# Side-chain replacements in a minibinder against an S26 signal peptidase

The target is an S26 family signal peptidase from Acetobacteraceae, possibly a single domain of the protein.

Target sequence: MLTGLGLIAVPTVAGWQSRVFWNASASVPLGLYIAAPADDIALGDLVLVRPPETLAAFLGERGYLARGVPLLKHVAALPPQVVCAEGTAIIVDGGSVAHRRATDRLGRALPTWHGCHALEPGEVLLLNGGEPDSLDGRYFGPLPRTSIVARLRPVWITGRGP

Starting binder, 64 residues: QLEPKDIEEIYVPDEPEEKDGKEVLYLVIKYRKGGKSKEKKREISDDIEEIIEAVKKFFEEENQ

Here is the predicted structure of the unmutated complex.
């Protein structure tokens, strides 16, 4: 018998290879988005993210995000920008863009990184900086640029009447 | 009443399928209604406006 987990993962991957994406999460406006190639991304772009394996395992073990489910995050920094984590603050080119917490809702320690890093080619910092509860680069640091699988554009945000 | 939060997934796979010698795209909507997971699948063109309209029509039809 094939495992049910393998079948579940297939629909999630198919969603990432779609011309459209439906966002149901609260951290980004609810609605329908068009998925475009991620060849040319810019600061502030909303992107569909496949977490690297180590991060995906952590998110799954903690119950934050099921394996195979993508993240939706904004591009907060690109090379050659300098990113720093100082205390609770995440700093990009000298400006505070997000704040991190020490623990999650259950009191478990969240990952940290420290110091300043000039982003190298192939690195990206992803943050939903206006969302205090976002699990993003404020905890995980920069990710490989290849983690971005699509650029998203809103095409129908719910709340528009008939 | 079906609400936006009841939608599990909406997608149009990048890879078209062959049907009767033609390449065909499908719009797939997975959703919960009455405590059950359901799926609607229909042929669709590669026109983003048509896809948007099909999604809107799905909500209208499910709420009647």
């Amino acid at each position: 018998m094939l495992t049910g987990l393998g079948l579940i993962a297939v629909p999630t991957v198919a969603g990432w290879q779609s011309r459209v994406f439906w966002n149901a999460s609260a951290s980004v406006p609810l609605g329908l988005y068009i998925a475009a190639p991620a060849d040319d991304i810019a600061l502030g772009d909303l992107v569909l993210v496949r977490p690297p394996e180590t991060l995906a395992a952590f998110l799954g073990e903690r119950g934050y995000l099921a394996r195979g489910v993508p993240l939706l995050k904004h591009v907060a920094a690109l090379p050659p920008q300098v990113v720093c984590a100082e205390g609770t603050a995440i700093i990009v080119d000298g400006g505070s863009v997000a704040h991190r917490r020490a623990t999650d809702r259950l009191g478990r320690a969240l990952p940290t990184w420290h110091g300043c890093h000039a982003l190298e080619p192939g690195e990206v910092l992803l943050l939903n900086g206006g969302e205090p509860d976002s699990l993003d680069g404020r905890y995980f640091g920069p990710l490989p640029r290849t983690s971005i699988v699509a650029r998203l554009r809103p095409v129908w945000i719910t709340g528009r009447g008939p | 009443q079906l609400e936006p939060k009841d939608i599990e997934e909406i997608y149009v796979p990048d890879e078209p399928e062959e049907k009767d010698g033609k390449e065909v795209l499908y719009l797939v909507i997975k959703y919960r209604k009455g405590g059950k997971s359901k799926e609607k699948k229909r042929e669709i063109s590669d026109d983003i406006e048509e896809i948007i309209e099909a999604v809107k029509k799905f909500f209208e039809e499910e709420n009647q």

The site comprises a target loop, W16 to R19, and a largely hydrophobic strand surface that includes V20, W22, L32, I34, V155 and W156. The binder meets it with its first strand, nearby loops and a helix.

All structures and outcomes below are computed predictions that have not been verified by measurement. Each variant is compared with the parent sequence, the best design up to that point, which is kept unless stated otherwise.

## I10T and P13V

In the binder's first strand, I10 rests against target W22 and L32, while loop residue P13 only grazes target Q17 to R19. The variant is predicted to bind far more weakly and has no reliable placement. Threonine's hydroxyl may be ill suited to this hydrophobic patch.

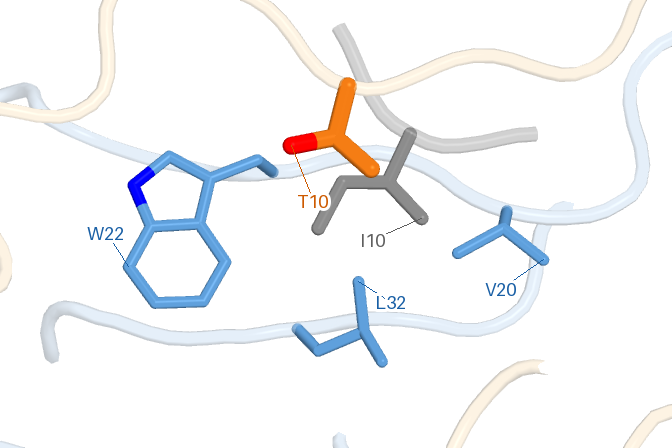
Binder I10T beside target V20, W22 and L32; in close-ups the old side chain is gray, the new one orange and target residues blue. Here and below, any dashes link polar atoms that lie close in one sampled model; the discussion ignores those that don't recur across predictions.

## I10A, R42Y and I52V

Besides I10, this variant changes binder R42, a strand residue without stable target contact, and helix residue I52, which touches target V155. Predicted binding is greatly reduced, and the position of the binder is uncertain. Alanine is probably too short to span target W22 and L32.

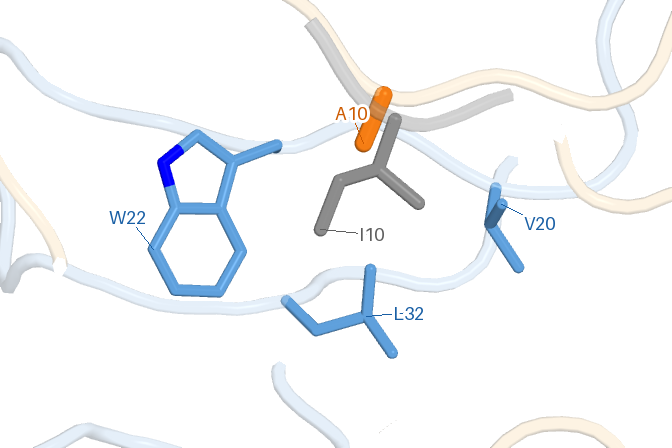
Binder I10A, overlaid on the parent's pose, with target V20, W22 and L32.

## I10M and P13H

Binder I10, against target W22 and L32, and the peripheral P13 are replaced again. The result is a much poorer predicted binder. M10 touches target W22 and forms a backbone hydrogen bond with it, while H13 remains marginal. Both M10 and binder V55 lose target L32, suggesting that flexible methionine fills this space less well than branched isoleucine.

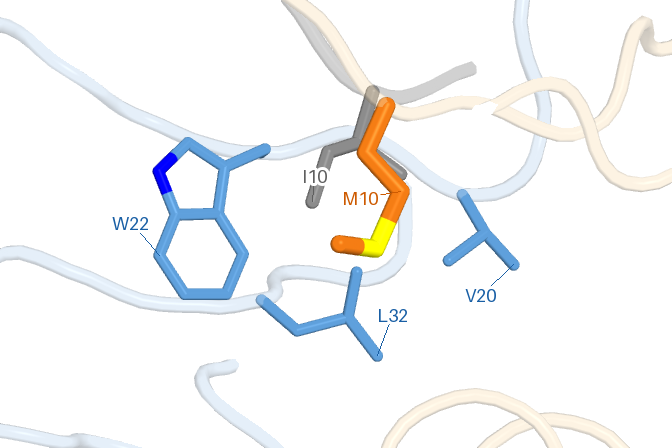
Binder I10M with target V20, W22 and L32.

## I10V and D46K

Binder I10 is shortened by a carbon, and loop residue D46, which forms a salt bridge with target R19, reverses charge. The pair is predicted to impair binding severely, leaving no dependable pose. Lysine could repel target R19, and valine could leave a gap beside target L32.

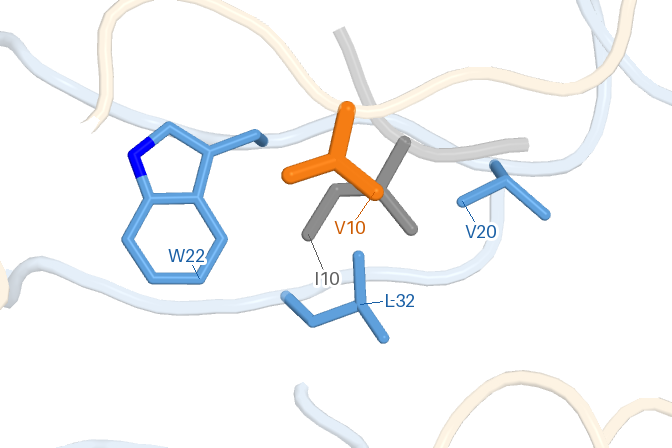
Binder I10V with target V20, W22 and L32.

## Y11V, P13V and K30R

Binder strand residue Y11 brushes target S18 and V20, P13 lies at the interface edge, and K30, in the third strand, makes no lasting contact. Predicted binding falls sharply, with no well-defined complex. Such slight contacts do not explain the loss.

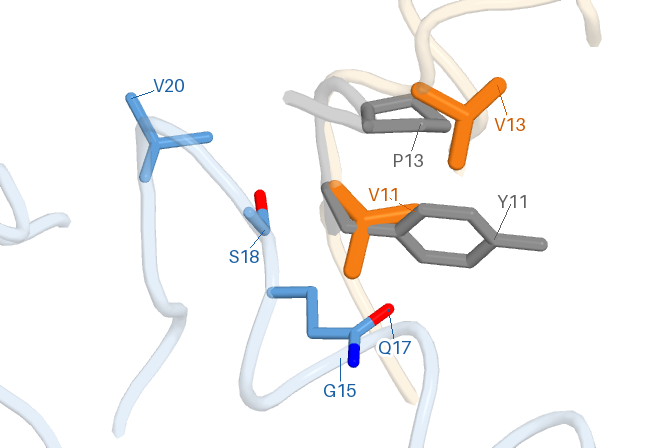
Binder P13V and Y11V, overlaid on the parent's pose, with target G15, Q17, S18 and V20.

## K30I and K56E

Binder K30 is off the interface, whereas helix residue K56 lies against target W156. This variant is predicted to bind much more weakly and cannot be placed with confidence. Lysine's long, positively charged side chain may suit the aromatic ring better than glutamate does.

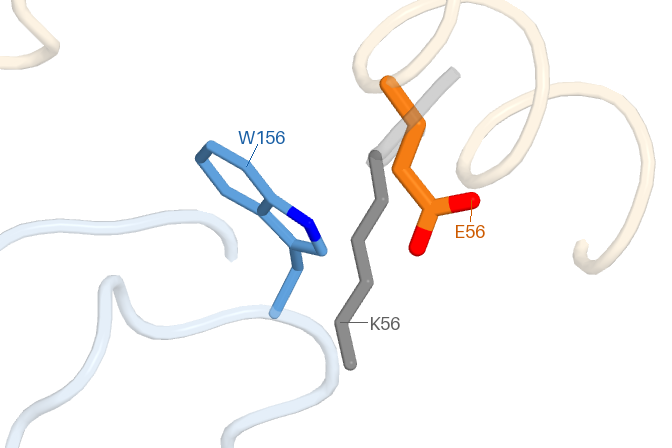
Binder K56E with target W156.

## D14S and K30P

Binder loop residue D14 touches target S18, hydrogen-bonds with target Q17 and R19, and forms a salt bridge with the latter. Replaced along with the noncontacting K30, it gives a poorer predicted binder. The pose shifts, neither new residue holds the target, and binder V12 loses its backbone pairing with target R19. Serine may be too small to anchor the loop, and proline may distort the third strand.

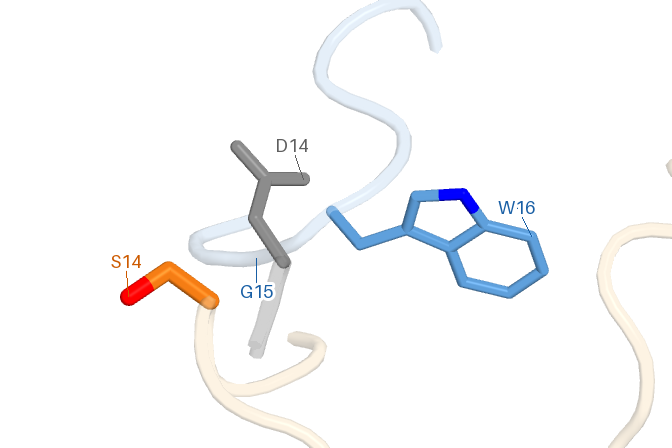
Binder D14S, with the parent overlaid on the variant's pose, near target G15 and W16.

## I7V, E9S and F59H

Binder loop residue I7 touches target W22, strand residue E9 skims target P11, and helix residue F59 contacts target W22 and W156. Predicted binding is strongly reduced, and no trustworthy pose emerges. Smaller valine and more polar histidine plausibly cover the tryptophans less well.

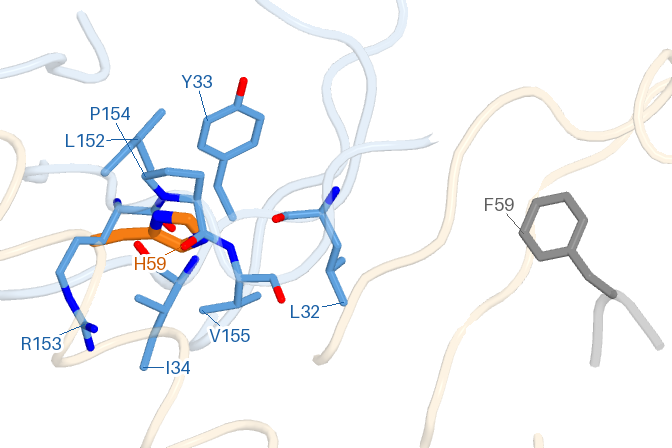
Binder F59H, overlaid on the parent's pose, with target L32 to I34 and L152 to V155.

## L25Y and I48M

Binder L25, in the third strand, touches target R19, and helix residue I48 meets target I34. The variant is a far poorer predicted binder, with an uncertain placement. Bulkier tyrosine or unbranched methionine may fit badly, but their effects cannot be separated.

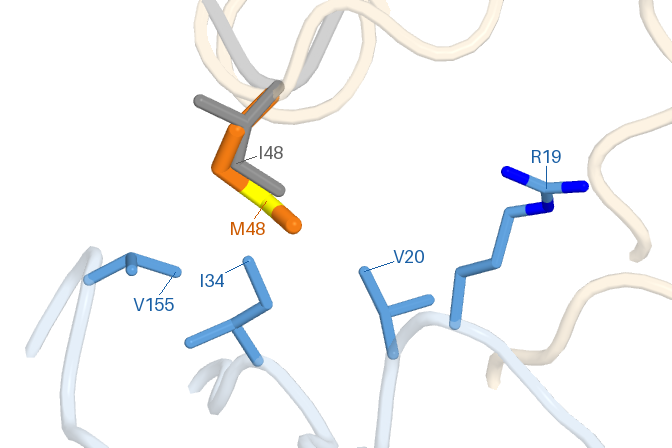
Binder I48M, overlaid on the parent's pose, with target R19, V20, I34 and V155.

## Q1S and I52V

The binder's terminal Q1 has no stable target contact, and I52 sits against target V155. The variant is predicted to bind more tightly and becomes the parent sequence. S1 stays free, while V52 touches target V155 and W156. Binder I48 gains target V155, and binder Y11 gains target A14. Valine may let the helix settle closer, although it also appeared in the much weaker predicted binder carrying I10A and R42Y.

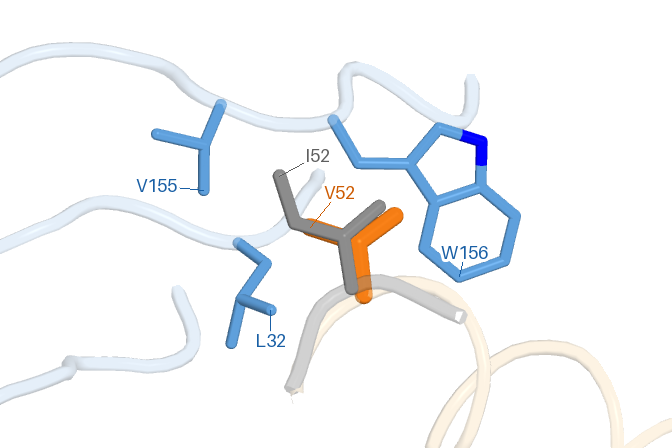
Binder I52V with target L32, V155 and W156.

## D14N, I51T and V52A

Binder D14 engages target Q17 to R19. In the helix, I51 grazes target V20 and L32, and V52 contacts target V155 and W156. These replacements are predicted to impair binding greatly, and the complex is poorly defined. Asparagine cannot form the salt bridge, and the helix probably loses useful hydrophobic surface.

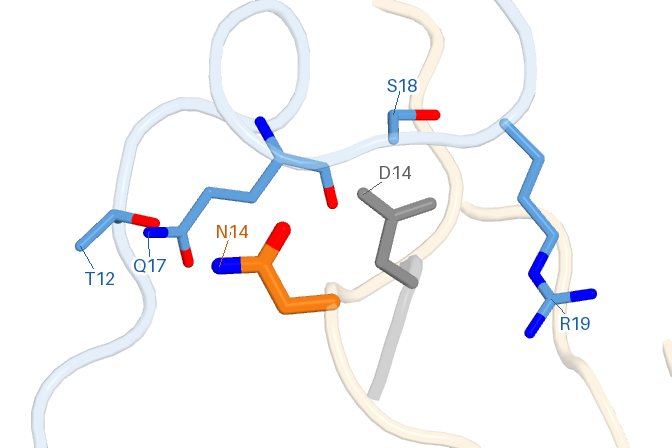
Binder D14N, overlaid on the parent's pose, with target T12, Q17, S18 and R19.

## Y11M, D14R and L25F

Binder Y11 touches target A14, D14 makes its salt bridge and hydrogen bonds with the target loop, and L25 touches target R19. Predicted binding is improved, and all three replacements enter the parent sequence.

M11 only skims target S18 and V20, and F25 has no persistent contact. R14 keeps the backbone bond with target Q17, lies along target Q17 to R19, and hydrogen-bonds to the backbone of target W16 and A35. Its reach may outweigh the lost salt bridge and the like charge of target R19. Binder D46 also gains a backbone hydrogen bond to that arginine.

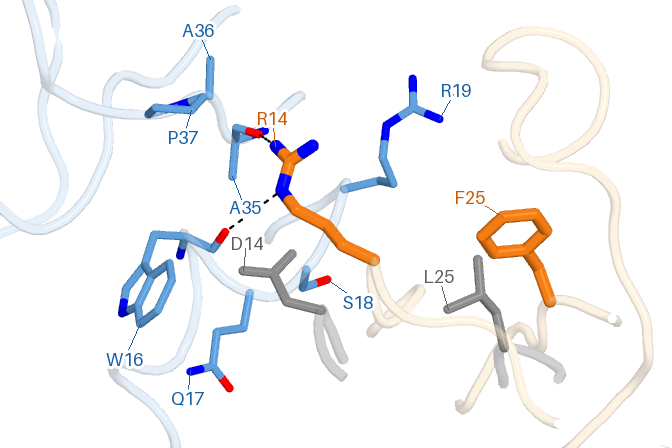
Binder D14R and L25F with target W16 to R19 and A35 to P37.

## R14I, D46P and V55R

Binder R14 bonds to the target backbone, D46 pairs with target R19, and helix residue V55 covers target L32 and W156. The variant is predicted to bind far more weakly, with no credible pose. Isoleucine and proline lack polar side chains, and R55 would bring charge into a hydrophobic patch, so any of them could contribute.

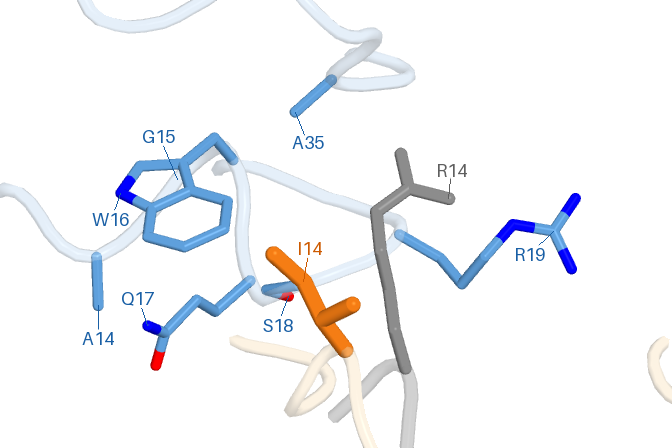
Binder R14I, overlaid on the parent's pose, with target A14 to R19 and A35.

## P4F and E50S

Binder loop residue P4 now makes a backbone hydrogen bond to target W22, while helix residue E50 has no regular contact. The variant is a better predicted binder and becomes the parent sequence. F4 lies against target W22, W156 and T158, S50 remains off the interface, and binder R14 adds a bond to the backbone of target S18. The new aromatic packing is the likelier cause, though it is not tested alone.

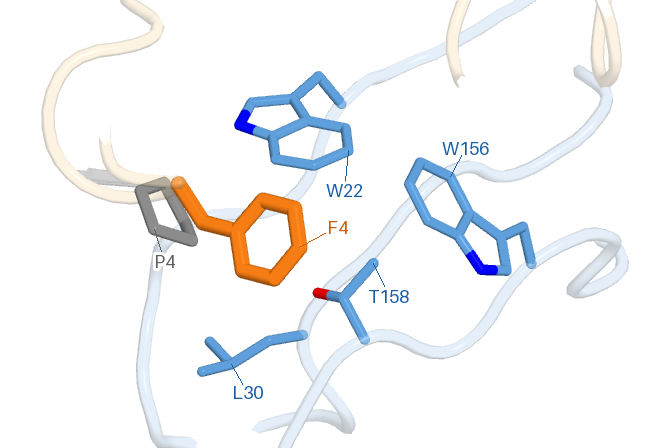
Binder P4F with target W22, L30, W156 and T158.

## M11Y and R14S

Binder M11 now touches target S18, and R14 bonds to the backbone of target W16 to S18 and A35. Predicted binding is markedly reduced. Neither new residue keeps a stable contact, the pose shifts, and binder V12 loses its hydrogen bonds to target S18 and R19. The resemblance to the D14S variant suggests that serine cannot hold this loop in place.

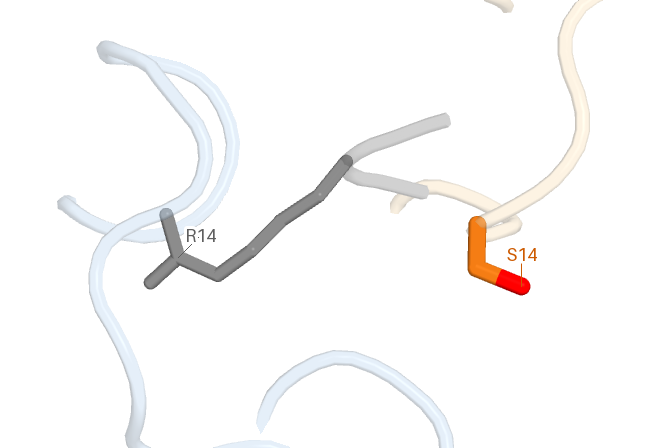
Binder R14S, with the parent overlaid on the variant's pose and no target residue near enough to draw.

## M11L and K56Y

Binder M11 contacts target S18, and K56 contacts target W156. The pair is predicted to impair binding heavily, and the binder's placement is unreliable. Like glutamate, tyrosine lacks the positive charge and slender chain that may suit the tryptophan, although M11L could also be responsible.

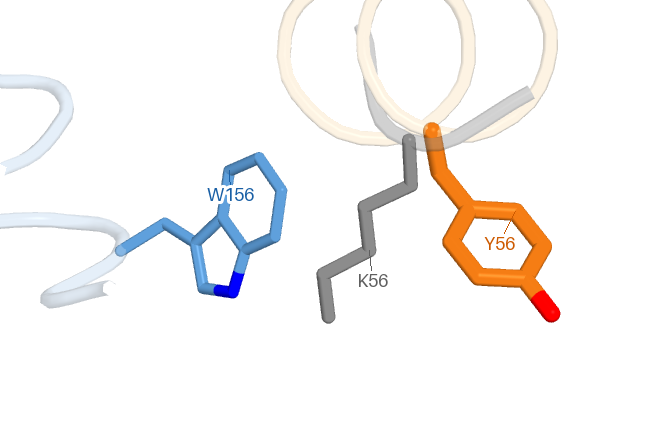
Binder K56Y, overlaid on the parent's pose, with target W156.

## I7Y and I48L

Binder I7 touches target W22, and I48 touches target I34 and V155. This is a much poorer predicted binder. Yet both positions keep their partners, and Y7 adds a backbone hydrogen bond to target W22, so the contacts do not account for the decline.

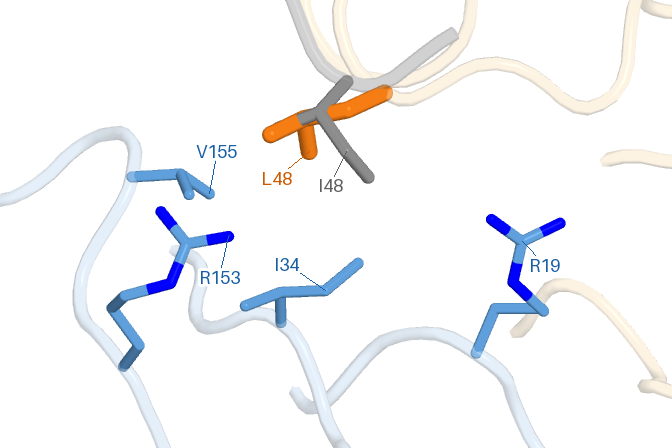
Binder I48L with target R19, I34, R153 and V155.

## The final design

The best design carries Q1S, P4F, Y11M, D14R, L25F, E50S and I52V. It is predicted to bind far more tightly than the starting binder, with a confidently modelled interface.

Final sequence: SLEFKDIEEIMVPREPEEKDGKEVFYLVIKYRKGGKSKEKKREISDDIESIVEAVKKFFEEENQ

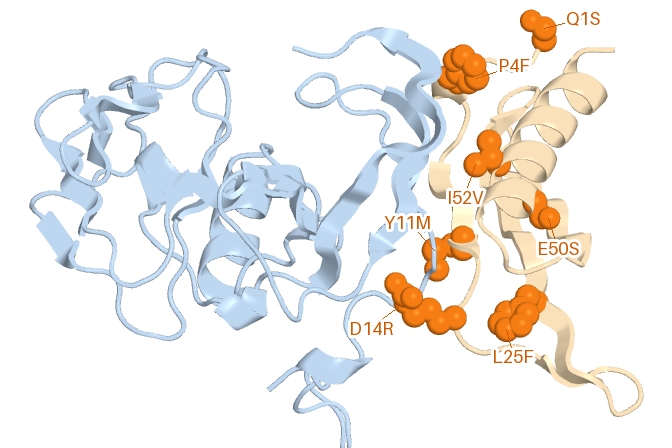
The final complex, with the target pale blue, the binder pale orange and side chains that differ from the start as orange spheres.

## What the target wants from a binder

The predictions favor hydrophobic cover over the target's strands. Aromatic binder residues F4 and F59 meet target W22 and W156, with I7 beside target W22 and I10 spanning target W22 and L32. Branched helix residues I48, I51, V52 and V55 cover target V20, L32, I34, V155 and W156, and binder K56 lies against that last tryptophan.

At the target loop, they favor backbone pairing through binder V12, a long hydrogen-bond donor such as arginine at binder position 14, and an acid at binder position 46 facing target R19.

Changes to avoid include threonine, alanine, valine or methionine at binder position 10, serine at 14, loss of the lysine at 56, and polar or charged residues at 55 and 59. Every variant changes several residues, so these preferences are inferred from combinations.